# Reading a nanobody interface with 5-formyltetrahydrofolate cyclo-ligase

The surface this nanobody covers is a helix rich in charged side chains, the loop that follows it and parts of neighboring loops. It belongs to the target, a bacterial 5-formyltetrahydrofolate cyclo-ligase. Every structure and effect described here comes from computer modelling of the interface, with nothing measured.

Target sequence: MTTKAQIRRMIWDKLEREDIAAFPRPCHGRIPNFVGNREATMRLLELEEFQKARCVFCAPDHTLRAARDLVLAQGKVLAAATPHMKSFVELRGRVNTSIRGLIKHGRPLRTPVDLIVQGSVAVDLKGNRLGKGKGYGDREIAYLKERGLARPDVKVVTIVHDAQIVDDLSALMSEDDVPVDYILTPTRCISTSRLTDGKTD

Starting nanobody: QWQLVESGGGLVQAGGSLRLSCTASGFTGIVPFMGWYRQTAGNEREWVAFIVSGGVPRYADSVKGRFTISRDNAKNTVYLQMNSLKPEDTAVYYCATVRNWYSTELSWGQGTPVTVSS

This is the structural model for those sequences.
Amino acid sequence: MTTKAQIRRMIWDKLEREDIAAFPRPCHGRIPNFVGNREATMRLLELEEFQKARCVFCAPDHTLRAARDLVLAQGKVLAAATPHMKSFVELRGRVNTSIRGLIKHGRPLRTPVDLIVQGSVAVDLKGNRLGKGKGYGDREIAYLKERGLARPDVKVVTIVHDAQIVDDLSALMSEDDVPVDYILTPTRCISTSRLTDGKTD
Amino acid sequence: QWQLVESGGGLVQAGGSLRLSCTASGFTGIVPFMGWYRQTAGNEREWVAFIVSGGVPRYADSVKGRFTISRDNAKNTVYLQMNSLKPEDTAVYYCATVRNWYSTELSWGQGTPVTVSS
């Protein structure tokens, strides 16, 4: 039986071997950054949920720096967590969105989040997602919901390279794993089968 | 086996008021989330208001200032006080909850129709 750790290792090794990984390298132990990250990120503009969102949460990982910048560039409120979930903040205006920028410019998060952007190590087309093994991404989403800062049905977007899409993660998922609704890659904007599971016979 | 039972819908003239309630049964402990959504024919359900177990309410812009949500955690009951009703508020109102904070699947009540006549 393939484990979560084995899938993560396989993806990290592949991204490095094929020279897909981008700064910071090596990508092992991280949410990978990758060649084409900017192109994948710009696909947020194609999503109706992003177009309508007033406040977008983006995880603090480096691979999502462009997404955090895009949220602010679109005149939206950026919600973020600082590393290890030490604080949840909101930012406005054209400010630095690095981890230090989140700390320097962040105010306590009070604006409800309309859309969530997460990084992943691996995803499948059903919307199952693997993070880097610490569970912070799933716990960040639960925290937002518990505090009334996000609806339970808030949409979740992940930004990955095409090489991070795997066949089927279903056997590895638990109730504590929050699925994604959209997958953005350098080449595609994918609605996962969660969005198409409206159950026709 | 979770059940959500709504009540309080009906016909009211514009400017009037209604109070909806919803009780969740079959849960152990305090339900994490209780919310109201509404649906008009041919459209997706839209959220109206919700309140989390810690008592923090949230409202859609279209109802802010007119609707008040509250909950009684001991009874797992949520209330929606709807004042200054407009014809645009006409919809079937659904109570919703979740199993836990990781879940994205809402559990729904049967719905209670609200009609606001001009």

Numbering runs sequentially along each chain, without an antibody scheme, and CDR1 to CDR3 are the binder's variable loops. Each round changes the current lead, initially the starting nanobody, and is compared with it.

## Round 1

What happens with T to Y at position 104, in CDR3?

Prediction: The change is computed to be strongly unfavorable. The binder's threonine hydrogen-bonds to target R194, whereas the tyrosine variant has no reliable placement on the target. Both side chains carry a hydroxyl, so the ring's bulk is the likelier problem.

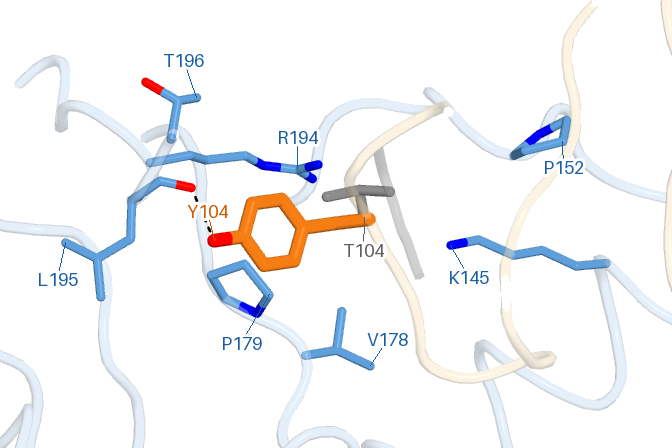
T to Y at position 104 near target K145, P152 and R194, with the old side chain gray, the new one orange and target residues blue. Each close-up shows one of several predicted models, with close polar atoms joined by dashes; some don't hold up in repeat predictions, and the text doesn't count them.

## Round 2

How does CDR3 take W to Q at position 101 with S to L at position 103?

Prediction: Predicted affinity is much lower. In the current lead, W101 lies against target helix residues A142, K145 and E146, and S103 makes a backbone hydrogen bond to target K145. The variant's binding geometry is uncertain. Losing the broad ring may matter, but the leucine could also contribute.

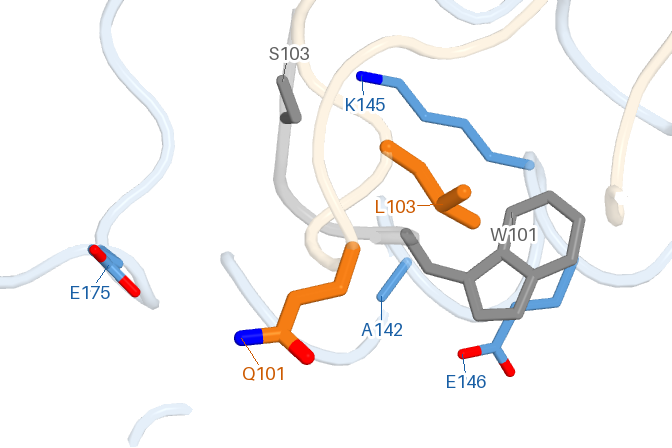
W to Q at position 101 and S to L at position 103, with target A142, K145, E146 and E175.

## Round 3

Does R to N at position 58, in CDR2, make a difference?

Prediction: Predicted binding is essentially unchanged, and the current lead stays. Like arginine, asparagine touches target P112 and hydrogen-bonds to the backbone of target G148, suggesting that a positive charge is dispensable here. Elsewhere, binder Y102 loses contact with target V178.

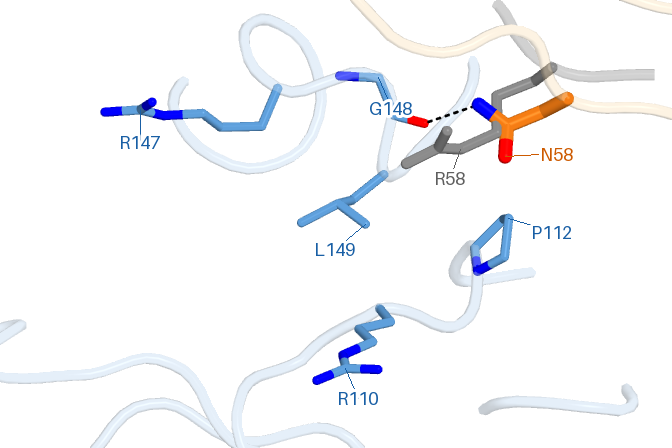
R to N at position 58, beside target R110, P112 and G148.

## Round 4

What follows from V to L at position 98, in CDR3?

Prediction: This change is expected to reduce affinity sharply. Valine rests against P152 in the target loop, and with leucine no dependable complex emerges. The spot may be too snug for a longer, differently branched side chain.

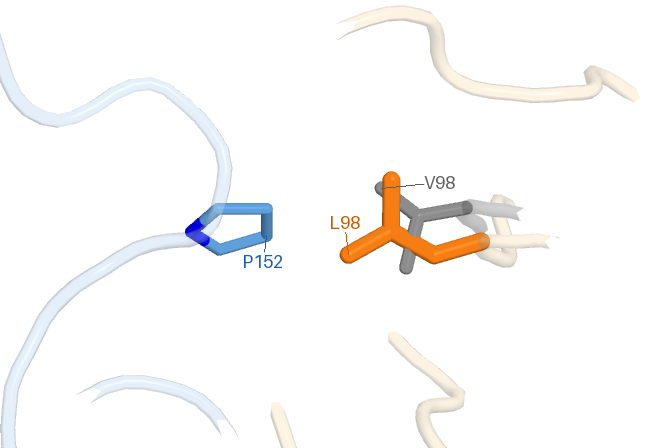
V to L at position 98, beside target P152.

## Round 5

What about F to L at position 50, W to Q at position 101 and L to R at position 106?

Prediction: The predicted effect is strongly negative. Binder F50, in CDR2, covers target G148 and R151, while L106, in CDR3, meets target P152 and D153. With W101 also replaced, nonpolar surface is stripped from several places. The variant cannot be placed confidently, and no single change can be blamed.

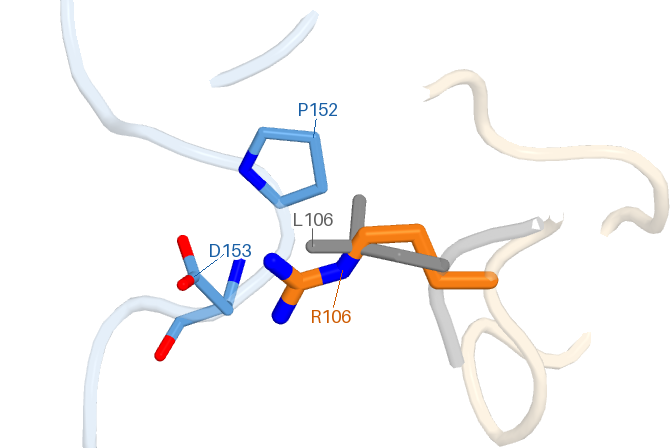
L to R at position 106, overlaid on the current lead's pose near target P152 and D153.

## Round 6

How does F to L at position 33 fare alongside R to H at position 58?

Prediction: Predicted binding is greatly reduced. Binder F33, in CDR1, sits against target P152, and R58 reaches target P112 and G148; their replacements' contacts are uncertain. Aromatic rings often pair well with proline, which may explain part of the loss, though the histidine could share responsibility.

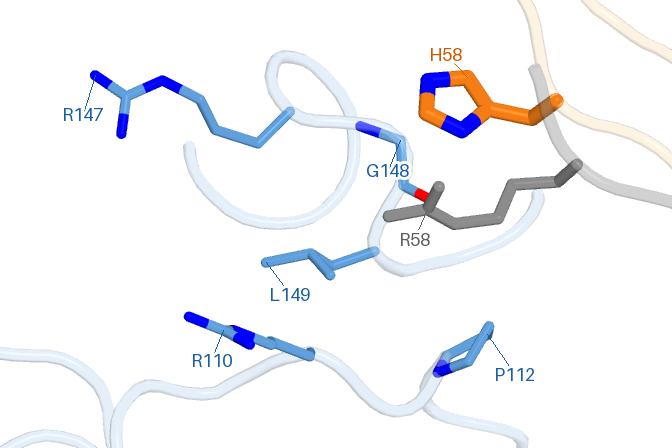
R to H at position 58, near target P112 and G148.

## Round 7

Suppose we combine F to S at position 50, R to Y at position 58 and R to E at position 99?

Prediction: Together they are computed to be highly unfavorable. Binder R99, in CDR3, forms a salt bridge with target E175, which glutamate would tend to repel. Serine also removes the ring covering target G148 and R151, and tyrosine reshapes the side chain facing target P112. Without a trustworthy pose, these remain possible causes.

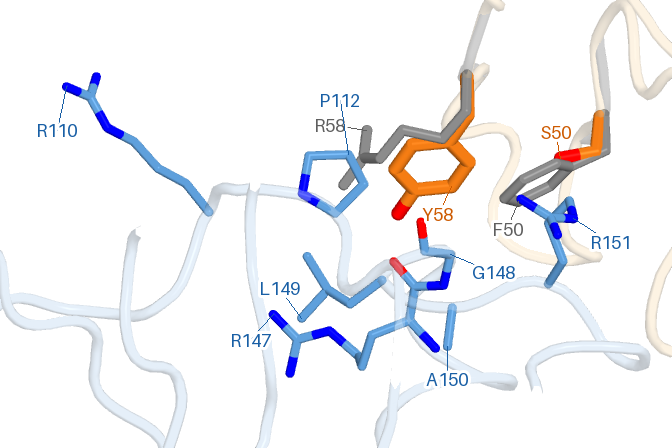
F to S at position 50 and R to Y at position 58, overlaid on the current lead's pose near target P112, G148 and R151.

## Round 8

What does W to E at position 101 do on its own?

Prediction: Predicted affinity falls steeply. Tryptophan's contacts with target A142, K145 and E146 give way to an unresolved binding mode. Glutamate might seem a partner for the lysine, but it probably offers too little nonpolar surface and may be repelled by target E146.

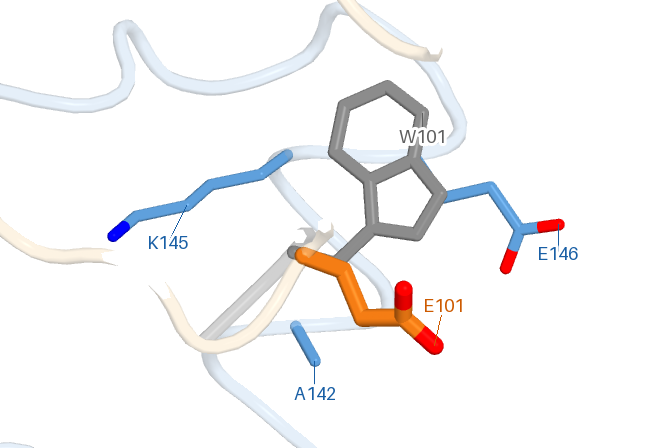
W to E at position 101, overlaid on the current lead's pose beside target A142, K145 and E146.

## Round 9

What comes of G to E at position 55, V to T at position 56 and W to F at position 101?

Prediction: Predicted affinity is much higher, and this variant becomes the current lead. In CDR2, G55 has no steady partner, whereas E55 lies against target R147 and forms a salt bridge with it. Binder V56 only grazes that arginine, and T56 makes no lasting contact. Binder F101 keeps tryptophan's helix contacts. The salt bridge is a plausible source of the gain, although it is not tested alone.

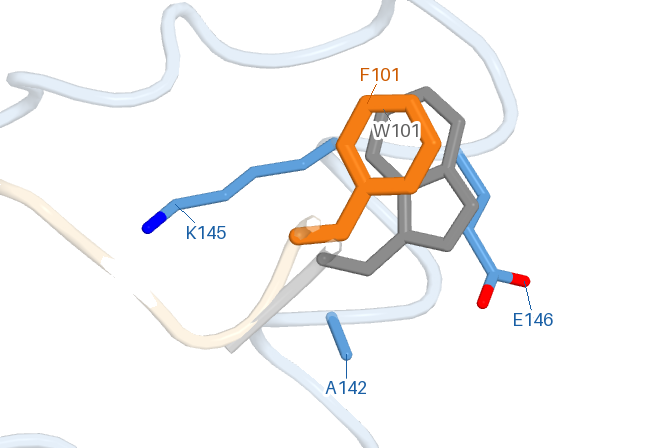
W to F at position 101, beside target A142, K145 and E146.

## Round 10

How does R to H at position 58 work with L to V at position 106?

Prediction: Predicted binding is reduced, so neither change is kept. Binder H58 retains the contacts with target P112 and G148 but lacks the hydrogen bond that R58 makes to the backbone of target R110 in the current lead. Binder V106 still meets target P152 and D153, perhaps less fully. Either difference could matter.

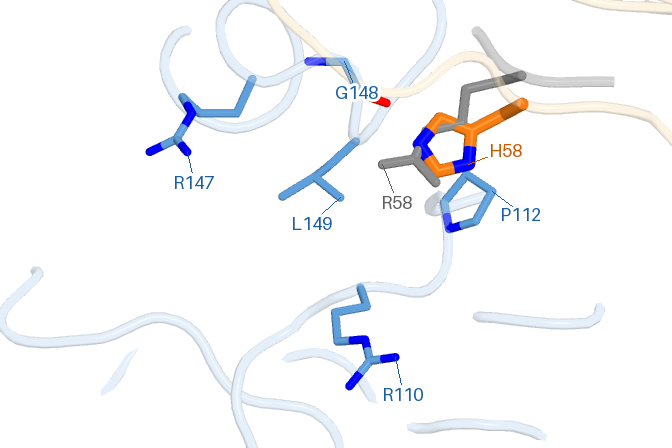
R to H at position 58, with target R110, P112 and G148.

## Round 11

What would you expect from F to I at position 33, E to D at position 55 and F to D at position 101?

Prediction: The set is expected to reduce affinity severely. It removes the rings facing target P152 and the helix, and shortens the acid that reaches target R147. No convincing complex is modelled. The acid at binder position 101 echoes round 8, though its share is unknown.

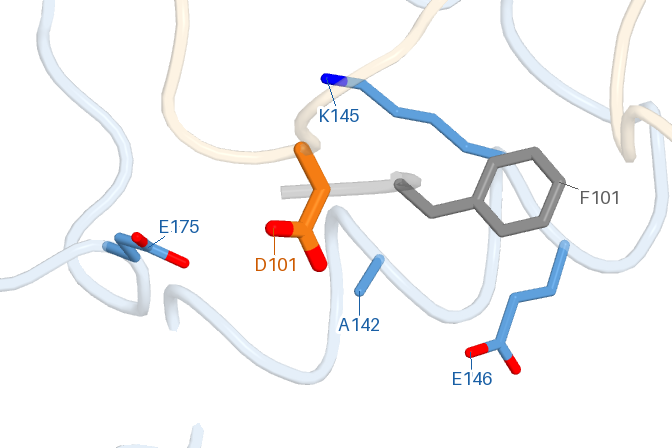
F to D at position 101, overlaid on the current lead's pose near target A142, K145 and E146.

## Round 12

And F to M at position 101 alone?

Prediction: The predicted effect is about neutral, and phenylalanine stays. Methionine touches target K145 but no longer A142 or E146. Meanwhile, binder F50 gains contact with target A150, and binder Y102 loses target D176. A flexible nonpolar chain can apparently stand in for a ring here.

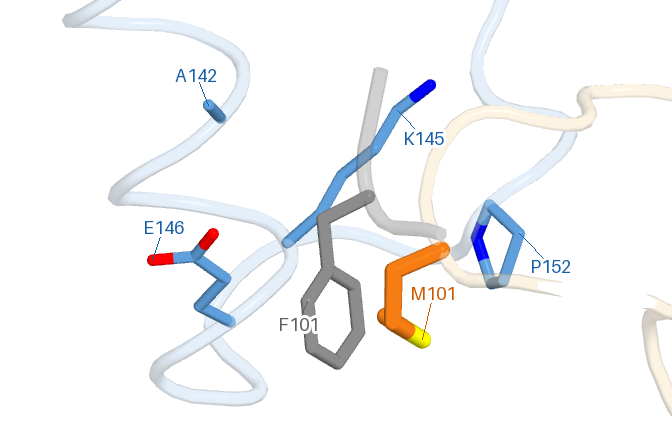
F to M at position 101, with target A142, K145, E146 and P152.

## Round 13

Where do E to D at position 55, F to E at position 101 and T to Q at position 104 take the design?

Prediction: Computed affinity is far lower. The original side chains engage target R147, the helix around K145, and R194, respectively, while the variant finds no reliable pose. An acid at binder position 101 is again suspect, but the shorter aspartate and longer glutamine may add to the cost.

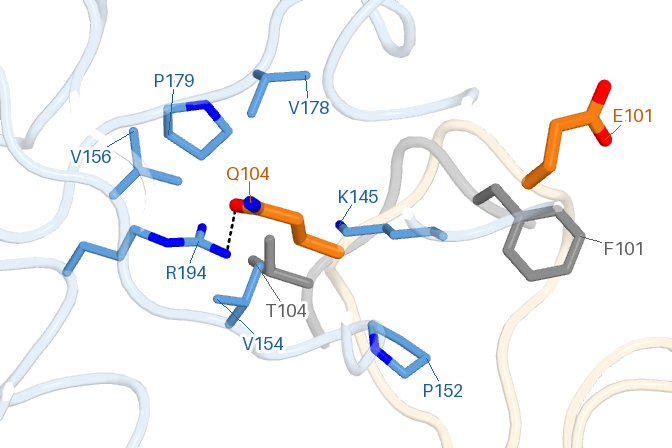
F to E at position 101 and T to Q at position 104, with target K145, P152 and R194.

## Round 14

What if F to T at position 50 accompanies E to W at position 55?

Prediction: The pair has a large negative predicted effect. CDR2 gives up both its ring against target G148 and R151 and its charge opposite target R147. Either loss could be responsible, and the modelled complex is too uncertain to show what the replacements touch.

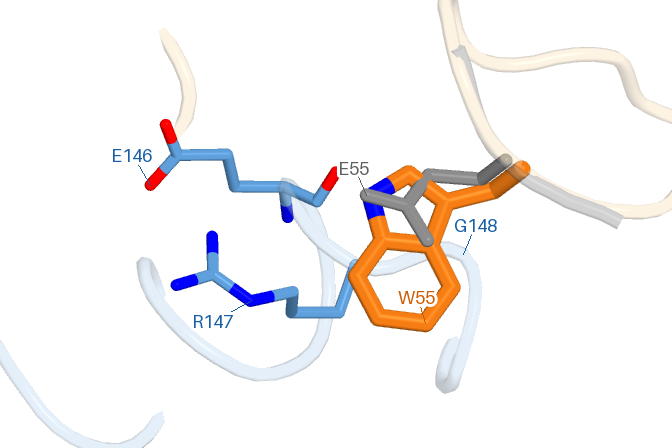
E to W at position 55, near target E146, R147 and G148.

## Round 15

How do F to W at position 101 and T to S at position 104 perform together?

Prediction: Predicted binding is improved, and both changes enter the current lead. Tryptophan meets the same target residues as phenylalanine, A142, K145 and E146, and serine preserves the hydrogen bond to target R194. The contacts therefore do not explain the gain or show which change supplies it.

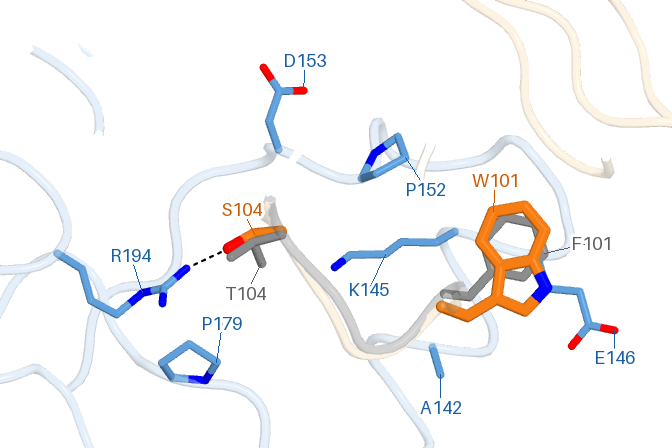
F to W at position 101 and T to S at position 104, with target A142, K145, E146 and R194.

## Round 16

What is the effect of I to V at position 30, in CDR1?

Prediction: Predicted affinity stays about level, and isoleucine is retained. Neither side chain holds a steady contact with the target, which probably explains the indifference.

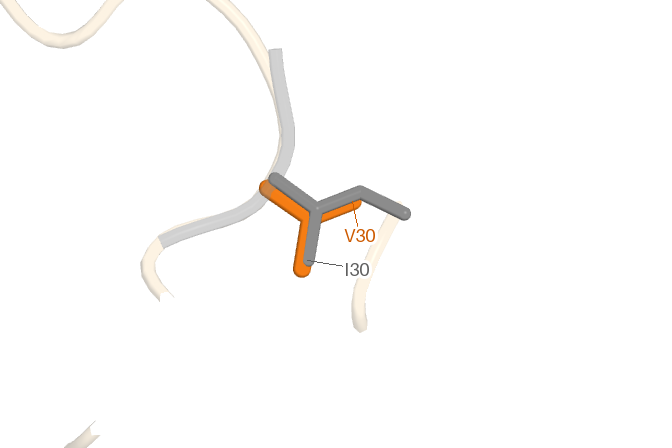
I to V at position 30, with no target residue close enough to draw.

## Round 17

What happens with S to G at position 104?

Prediction: The change is expected to enhance affinity and is carried forward. Glycine gives up the hydrogen bond to target R194 and only brushes target K145, P152 and D153. Nearby, binder N100 gains a hydrogen bond to the backbone of target E175. The backbones of binder W101 and Y102 now bond to target K145, replacing the bond from binder S103, while W101 loses contact with target A142. Glycine's small size and flexibility may let CDR3 settle more favorably.

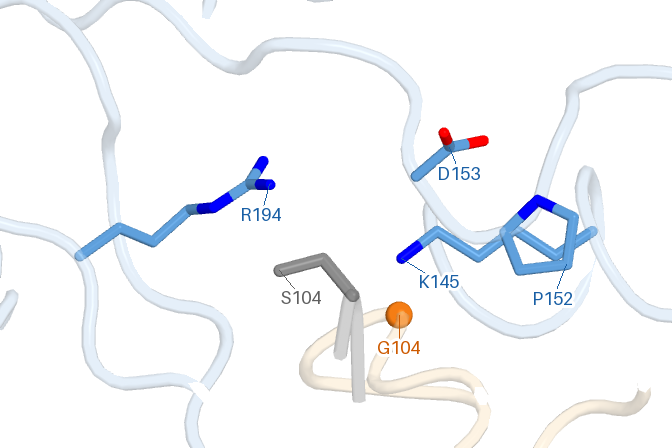
S to G at position 104, near target K145, P152, D153 and R194.

## What this target wants from a binder

The best design overall comes from round 17, with a confidently modelled interface and much higher predicted affinity than the start. It carries G to E at position 55, V to T at position 56 and T to G at position 104.

Final nanobody: QWQLVESGGGLVQAGGSLRLSCTASGFTGIVPFMGWYRQTAGNEREWVAFIVSGETPRYADSVKGRFTISRDNAKNTVYLQMNSLKPEDTAVYYCATVRNWYSGELSWGQGTPVTVSS

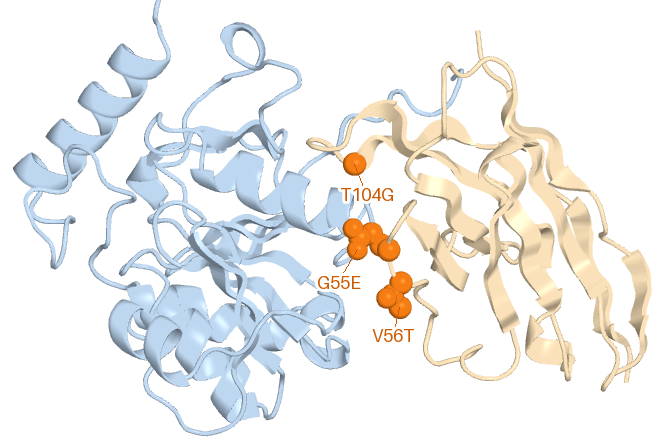
The whole final complex, with the target pale blue, the binder pale orange and side chains that differ from the start as orange spheres.

Along the target helix, the predictions favor a sizable nonpolar side chain at binder position 101, whether tryptophan, phenylalanine or methionine, next to the contacts made by Y102. They also favor designs with glutamate at position 55, opposite target R147, and a very small residue at position 104.

On the target loop, the favored design surrounds P152 with binder F33, V98 and L106, and covers target G148 and R151 with binder F50. Of these, only position 98 is tested alone. Position 58 accepts arginine or asparagine, each bonding to the target backbone. The binder's framework residues Y37, W47 and D61 engage target D153, R151 and R54, respectively, but are never varied.

The predictions argue most directly against glutamate at position 101, leucine at 98 and tyrosine at 104. Combined changes also suggest avoiding other small polar residues at 101 and keeping the aromatic rings at 33 and 50.